Q: A histidine stands out on a helix of the target, the regulatory protein AsnC from Haemophilus influenzae. How does the starting nanobody meet that site?

The target sequence is: MHNIDSLDQKILRVLTKDARTPYAEMAKNFGVSPGTIHVRVEKMRQSGIIKGTKVIIDERKLGYDVCCFIGIILKSAKDYEKVIKKLESFDEVVEAYYTTGNYSIFLKVMTHTIAELHSVLATKIQLIDEIQSTETLISMQNPILRDIKP

The nanobody sequence is: QVQLQESGGGLVQPGGSLRLSCAASGFTKNYLLLSWVRQAPGEGREWVSAIYVESGTLYYADSVKGRFTIARDNVKNTLYLLMDSLKSDDTAVYYCARFEYDPDSGKERMIWGQGTQVTVSS

Structure prediction before any mutation:
């Protein structure tokens, strides 16, 4: 198991806020060489602590005005993998979780409009025979969205 | 309780036409979409067409665009599917369905009819 130290934590805290932060800037602020930063980042990549980088977008500016969470009750728990594979084919489904509690599957879904959401439910999700019912919670606000603090 | 009854299916030659009807009985409210869905032998359910009730917007699957027309009669509480230029792979049991929303629980569900058989063969 790879252990990280306080320098590694400082590096991660900077990179999770801005992955393009120059190594020279971090080296100056942390009192080490840029080569030291490079070695530590590469070690964390090789160990799998750093999985990669990607662009973060504002979906509302792309016209995705509806964000919701959909709880799915399956007819039988044994159908989980079959249902997940079908759900994976729908572009509107952006997250899916296998959960404890009243639902078997908990989704995050994004659409442009409420009418589109109803269409996704009626023409895609609820056509999956193994689904008994769904319950939809429209997201009104998303005031806290952040990464875990390394 | 709402009950849906399809009719108008039958045996038809390729290139032929059929009109399916779906009559609703019982108390009807809180419908958001009215749909036709079909299921061929040994296959899963395939969505065919829908009307979004509030706007009247019509939706068609790519496999039926230009050949099928969905319509409704609010006075008779009846949903229709006019099928033209029928092909052998249109052979299926056709179901009408309503997407129901329960405002008290927030739950959604599909209400299905019993189905009507359409067979397209030479």
């Amino acid at each position: 198991m790879h252990n990280i130290d306080s320098l590694d934590q400082k590096i991660l805290r900077v990179l999770t806020k801005d992955a393009r932060t120059p190594y020279a800037e971090m080296a100056k602020n942390f009192g080490v060489s840029p080569g030291t930063i490079h070695v530590r980042v590469e070690k964390m990549r090789q160990s799998g602590i750093i999985k990669g980088t990607k662009v973060i977008i504002d979906e509302r500016k792309l016209g995705y005005d509806v964000c919701c969470f959909i709880g799915i009750i399956l007819k039988s728990a044994k159908d989980y993998e079959k249902v997940i594979k079908k759900l994976e084919s729908f572009d509107e489904v952006v997250e899916a979780y296998y959960t404890t509690g009243n639902y078997s599957i908990f989704l995050k879904v994004m659409t442009h409009t409420i009418a589109e959401l109803h269409s996704v439910l009626a023409t895609k999700i609820q056509l999956i025979d193994e689904i008994q019912s769904t319950e939809t919670l429209i997201s009104m606000q998303n005031p806290i969205l952040r990464d875990i603090k390394p | 309780q709402v009950q849906l009854q399809e009719s108008g299916g039958g045996l038809v030659q390729p290139g032929g036409s059929l009109r399916l009807s779906c009559a609703a009985s019982g108390f009807t409210k809180n419908y958001l979409l009215l749909s036709w869905v079909r299921q061929a032998p040994g296959e899963g359910r395939e969505w065919v067409s829908a009307i979004y009730v509030e706007s009247g917007t019509l939706y068609y699957a790519d496999s039926v665009k230009g050949r099928f027309t969905i319509a409704r009669d609010n006075v008779k509480n009846t949903l229709y599917l006019l099928m033209d230029s029928l092909k052998s792979d249109d052979t299926a049991v056709y179901y009408c369905a309503r997407f129901e929303y329960d405002p008290d629980s927030g739950k959604e569900r599909m209400i299905w009819g019993q189905g009507t058989q359409v067979t397209v063969s030479s």

A: With each chain numbered sequentially, not by an antibody scheme, that is the target's His118, surrounded by the binder's Leu32, Leu33, Tyr52 and Phe99. The binder's framework covers target Thr123, Leu127 and Asp129, while CDR3 reaches a target strand at Thr134. All structures and binding outcomes here are computed, not measured.

Q: Should I expect Glu108→His, in the binder's CDR3, to boost binding?

A: No, expect a decline. Glu108 pairs its backbone with target Thr134 and also hydrogen-bonds to Gln126, Thr134 and Thr136. The mutant cannot be placed reliably on the target, perhaps because histidine fails to reproduce that network. Glu108 stays.

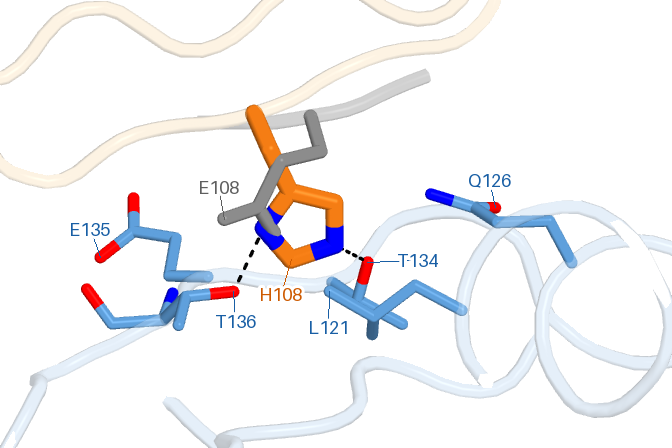
Glu108→His is shown with the old side chain gray, the new one orange, and target residues including Gln126, Thr134 and Thr136 blue. Each close-up shows one of several predicted models, with close polar atoms joined by dashes; only those that persist from model to model count as bonds in the text.

Q: Does combining Lys29→Glu in CDR1 with Phe99→Leu and Arg109→Tyr in CDR3 make a weaker binder?

A: Not weaker; it is predicted to be stronger. Phe99 lies against target His118, Leu121 and Ala122, whereas Leu99 meets Ala122 and Gln126. Binder Glu108 gains contact with target Leu121, and binder Leu33 loses His118. Position 29 has no lasting contact either way, and 109 only grazes the target. Leucine may fit the helix better, but its effect is not isolated. All three substitutions carry forward.

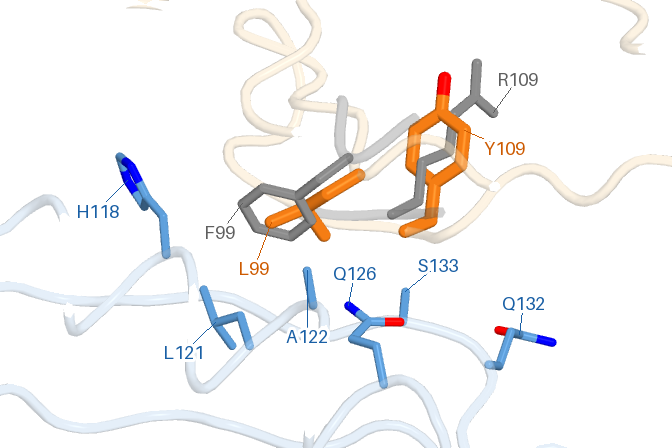
Phe99→Leu and Arg109→Tyr appear with target His118, Leu121, Ala122, Gln126, Gln132 and Ser133.

Q: Do Leu33→Ser, Gly106→Gln and Met110→Asn undermine the best design so far?

A: Yes, predicted binding is far worse, and the set is dropped. Beforehand, Leu33 in CDR1 and Met110 in CDR3 both cover target Ala122, Met110 also meets Gln126, and Gly106 skims the strand. The mutant has no dependable bound arrangement. Lost nonpolar contact or lost glycine flexibility could be responsible.

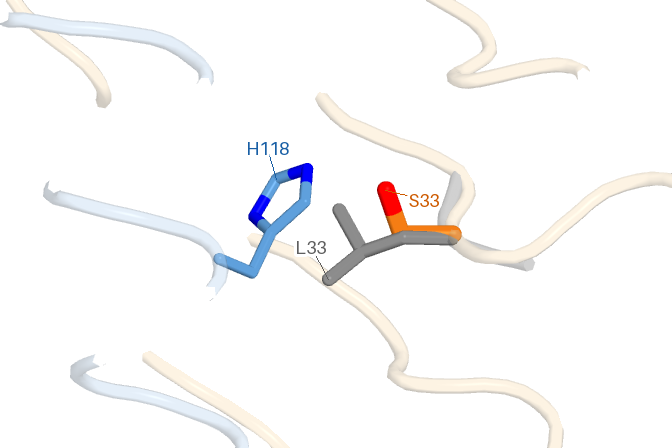
Leu33→Ser is shown near target His118, with the old binder laid onto the new pose.

Q: Is the Leu32→Asn mutant, in CDR1, predicted to be the better binder?

A: No, it is predicted to be worse. Leu32 rests against target His118. With asparagine the binder's placement is uncertain, so there are no new contacts to explain the decline. Leu32 stays.

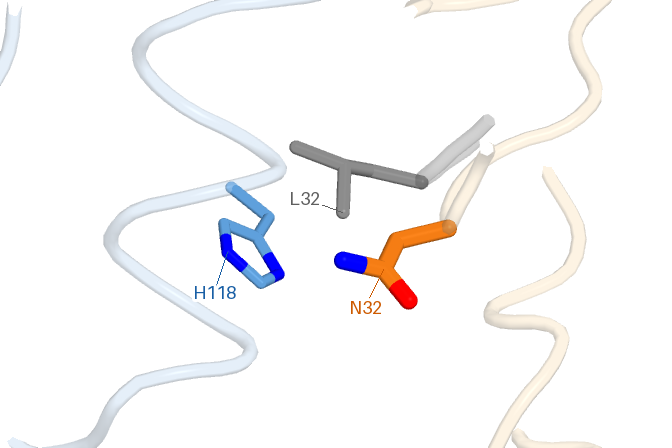
Leu32→Asn is shown beside target His118.

Q: Does Lys107→Arg, in CDR3, weaken or strengthen the grip?

A: It slightly strengthens the predicted grip. Lysine lies against target Ile73 and Thr134; arginine keeps both and adds Ser133. Its broader tip plausibly covers more of the strand while keeping the same charge. Arg107 is kept.

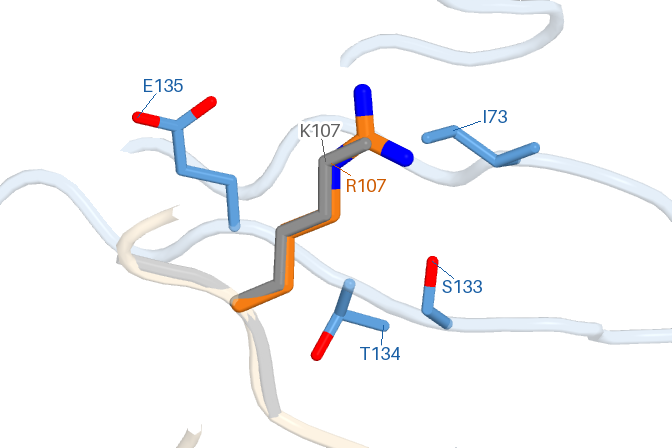
Lys107→Arg appears with target Ile73, Ser133, Thr134 and Glu135.

Q: Should I expect a boost from reverting Tyr109→Arg?

A: No, expect about the same binding. Tyrosine rests on target Ser133, while arginine only brushes Gln126, Gln132 and Ser133. Elsewhere, binder Trp47 gains target Leu127, and binder Glu108 bonds to the backbone of target Glu135. This suggests tyrosine contributes little to the earlier three-way gain, though it stays.

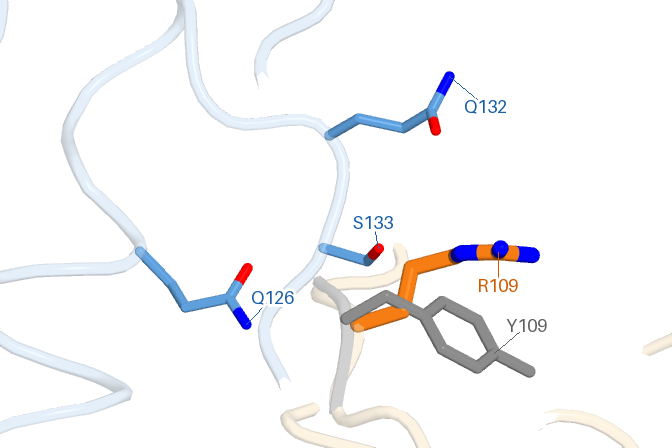
Tyr109→Arg appears with target Gln126, Gln132 and Ser133.

Q: Does Leu33→Asn make this a weaker binder?

A: Not weaker, just about equivalent in the prediction. Leucine's contact with target Ala122 gives way to a faint touch on His118. Binder Leu32 loses His118, and binder Tyr52 loses its hydrogen bond there and its contact with target Ala115. The framework may compensate, as Gln39 bonds to target Asp129 and Trp47 reaches target Leu127. The substitution is not kept.

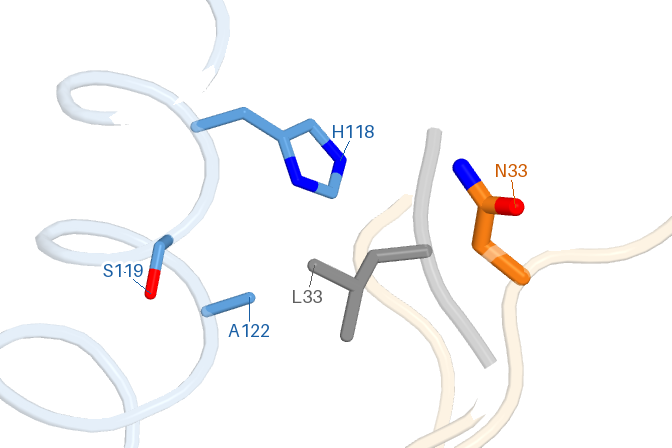
Leu33→Asn is shown with target His118, Ser119 and Ala122.

Q: Do Leu33→Tyr, Ser105→Lys and Arg107→Ile undermine what the design does well?

A: Yes, they undermine predicted binding. Tyr33 touches more than leucine does, spanning target His118, Ser119 and Ala122 and bonding to the Ala115 backbone. In CDR3, however, Ile107 loses target Ile73, and Lys105 loses serine's faint touch on target Glu135. The blame cannot be apportioned, but extra contacts at one position do not guarantee a gain. None is kept.

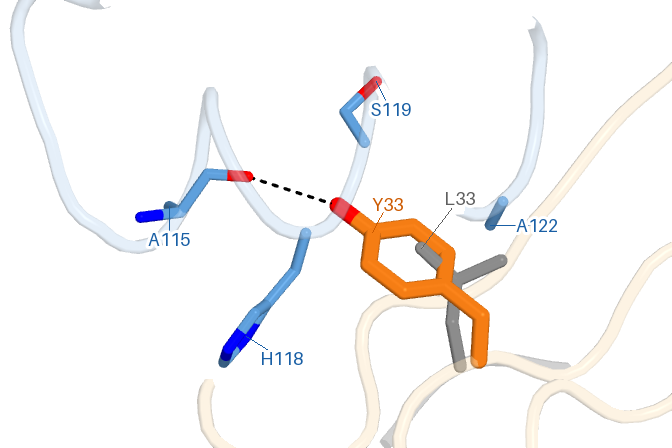
Leu33→Tyr is shown with target Ala115, His118, Ser119 and Ala122.

Q: Is the CDR1 mutant with Thr28→Ser, Leu33→Ala and Leu34→Met predicted to bind better?

A: Yes, it is, and all three carry forward. Positions 28 and 34 make no persistent target contact before or after, and Ala33 only grazes target Ala122, which leucine rests against. The contacts do not explain the gain. The loop may settle more comfortably, but no single substitution can take credit.

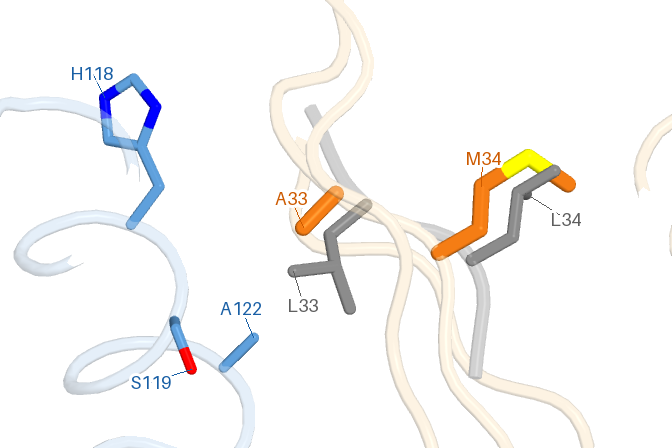
Leu33→Ala and Leu34→Met appear with target His118, Ser119 and Ala122.

Q: Does Ala33→Ile, together with Tyr52→Arg and Thr57→Ser in CDR2, weaken or strengthen the grip?

A: Neither; the modelled grip is essentially unchanged. Ile33 reaches target His118 and Ala122. Arg52 keeps target Ala115 and hydrogen-bonds to His118, where tyrosine leans on both, while Ser57 loses a faint touch on Ala115. Losses elsewhere may offset any gain: binder Arg45, Leu99 and Met110 part from target Leu127, Leu121 and Ala122, respectively. The set is dropped.

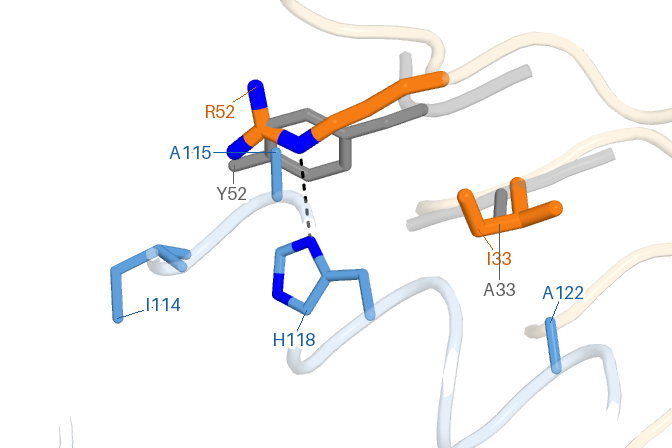
Tyr52→Arg and Ala33→Ile appear with target Ile114, Ala115, His118 and Ala122.

Q: Should I expect Leu32→Ser to boost binding?

A: No, expect no real change. Serine keeps leucine's contact with target His118 and adds a hydrogen bond to it, perhaps making up for its smaller surface. Polarity alone therefore seems not to explain asparagine's poor result in an earlier design. Leu32 remains.

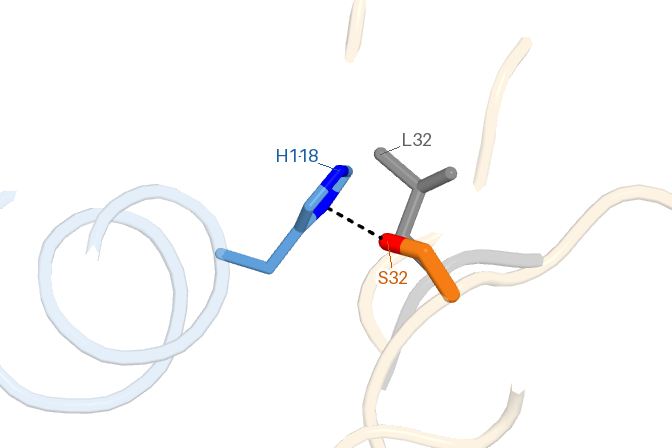
Leu32→Ser is shown beside target His118.

Q: Does Tyr109→Arg make a weaker binder now that CDR1 differs?

A: Not weaker; it is again predicted to be equivalent. Tyrosine's contact with target Ser133 becomes a light brush along Gln126, Gln132 and Ser133, and binder Arg107 loses Ser133 too. Close contact with that serine appears dispensable here. Tyr109 remains.

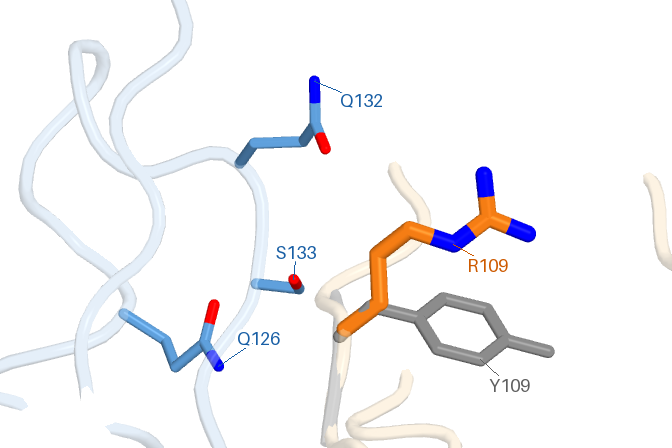
Tyr109→Arg is shown near target Gln126, Gln132 and Ser133.

Q: Does Leu32→Tyr undermine the best design so far?

A: No, it is predicted to keep pace. The ring lies against target His118 as leucine does, so there seems to be room for bulk. Binder Tyr52 gains hydrogen bonds to the backbone of target His118 and Ser119, without a net benefit. Leucine is retained.

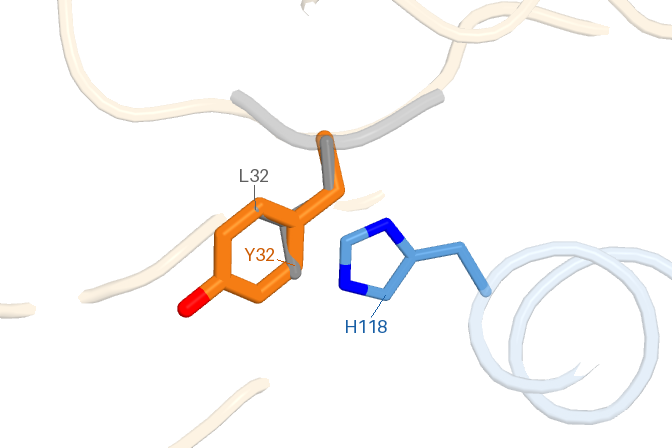
Leu32→Tyr is shown beside target His118.

Q: Is the Tyr52→Asp mutant predicted to be the better binder?

A: Yes, it is predicted to be better, and it is kept. Tyrosine leans on target Ala115 and His118; aspartate retains Ala115 and hydrogen-bonds to His118. A short carboxylate may suit the histidine ring especially well. The Arg52 mutant also bonds there without improving, albeit alongside other substitutions, so charge or geometry may matter beyond the bond itself.

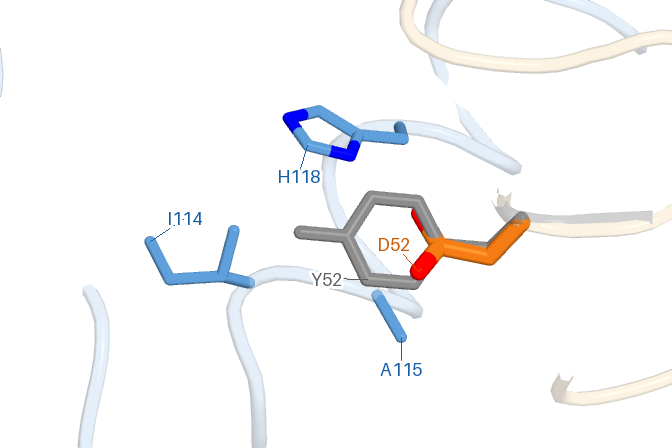
Tyr52→Asp appears with target Ile114, Ala115 and His118.

Q: Which design comes out best overall?

A: The one carrying Thr28→Ser, Lys29→Glu, Leu33→Ala, Leu34→Met, Tyr52→Asp, Phe99→Leu, Lys107→Arg and Arg109→Tyr. It is predicted to bind far better than the start, with a confidently modelled interface.

Its sequence is: QVQLQESGGGLVQPGGSLRLSCAASGFSENYLAMSWVRQAPGEGREWVSAIDVESGTLYYADSVKGRFTIARDNVKNTLYLLMDSLKSDDTAVYYCARLEYDPDSGREYMIWGQGTQVTVSS

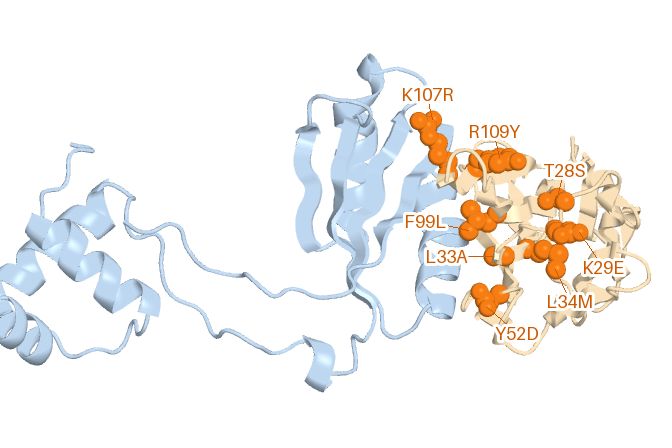
The whole final complex shows the target in pale blue and the binder in pale orange, with side chains that differ from the start as orange spheres.

Q: What does this target want from a binder?

A: Along the target's strands, the predictions favor binder Glu108 bonding to Thr134 and Thr136 and, slightly, Arg107 spanning Ile73, Ser133 and Thr134. At the helix, they favor binder Asp52 as a partner for target His118, with leucine, serine or tyrosine alongside at 32. Nonpolar Leu99 and small Ala33 are favored too, though only as members of combinations.

The best design also retains Met110 against target Gln126 and Tyr59 by target Ala115 and Ser119. Its framework sets hydrophobic Val37 and Trp112 on target Leu127, Trp47 on target Thr123, and Arg45 in a salt bridge with target Asp129, although no mutant tests those framework positions.

The predictions argue against His108, Asn32, and the combinations Ser33/Gln106/Asn110 and Tyr33/Lys105/Ile107. They favor preserving CDR3's hydrogen bonds to the strand and matching the histidine's chemistry over simply adding bulk around it.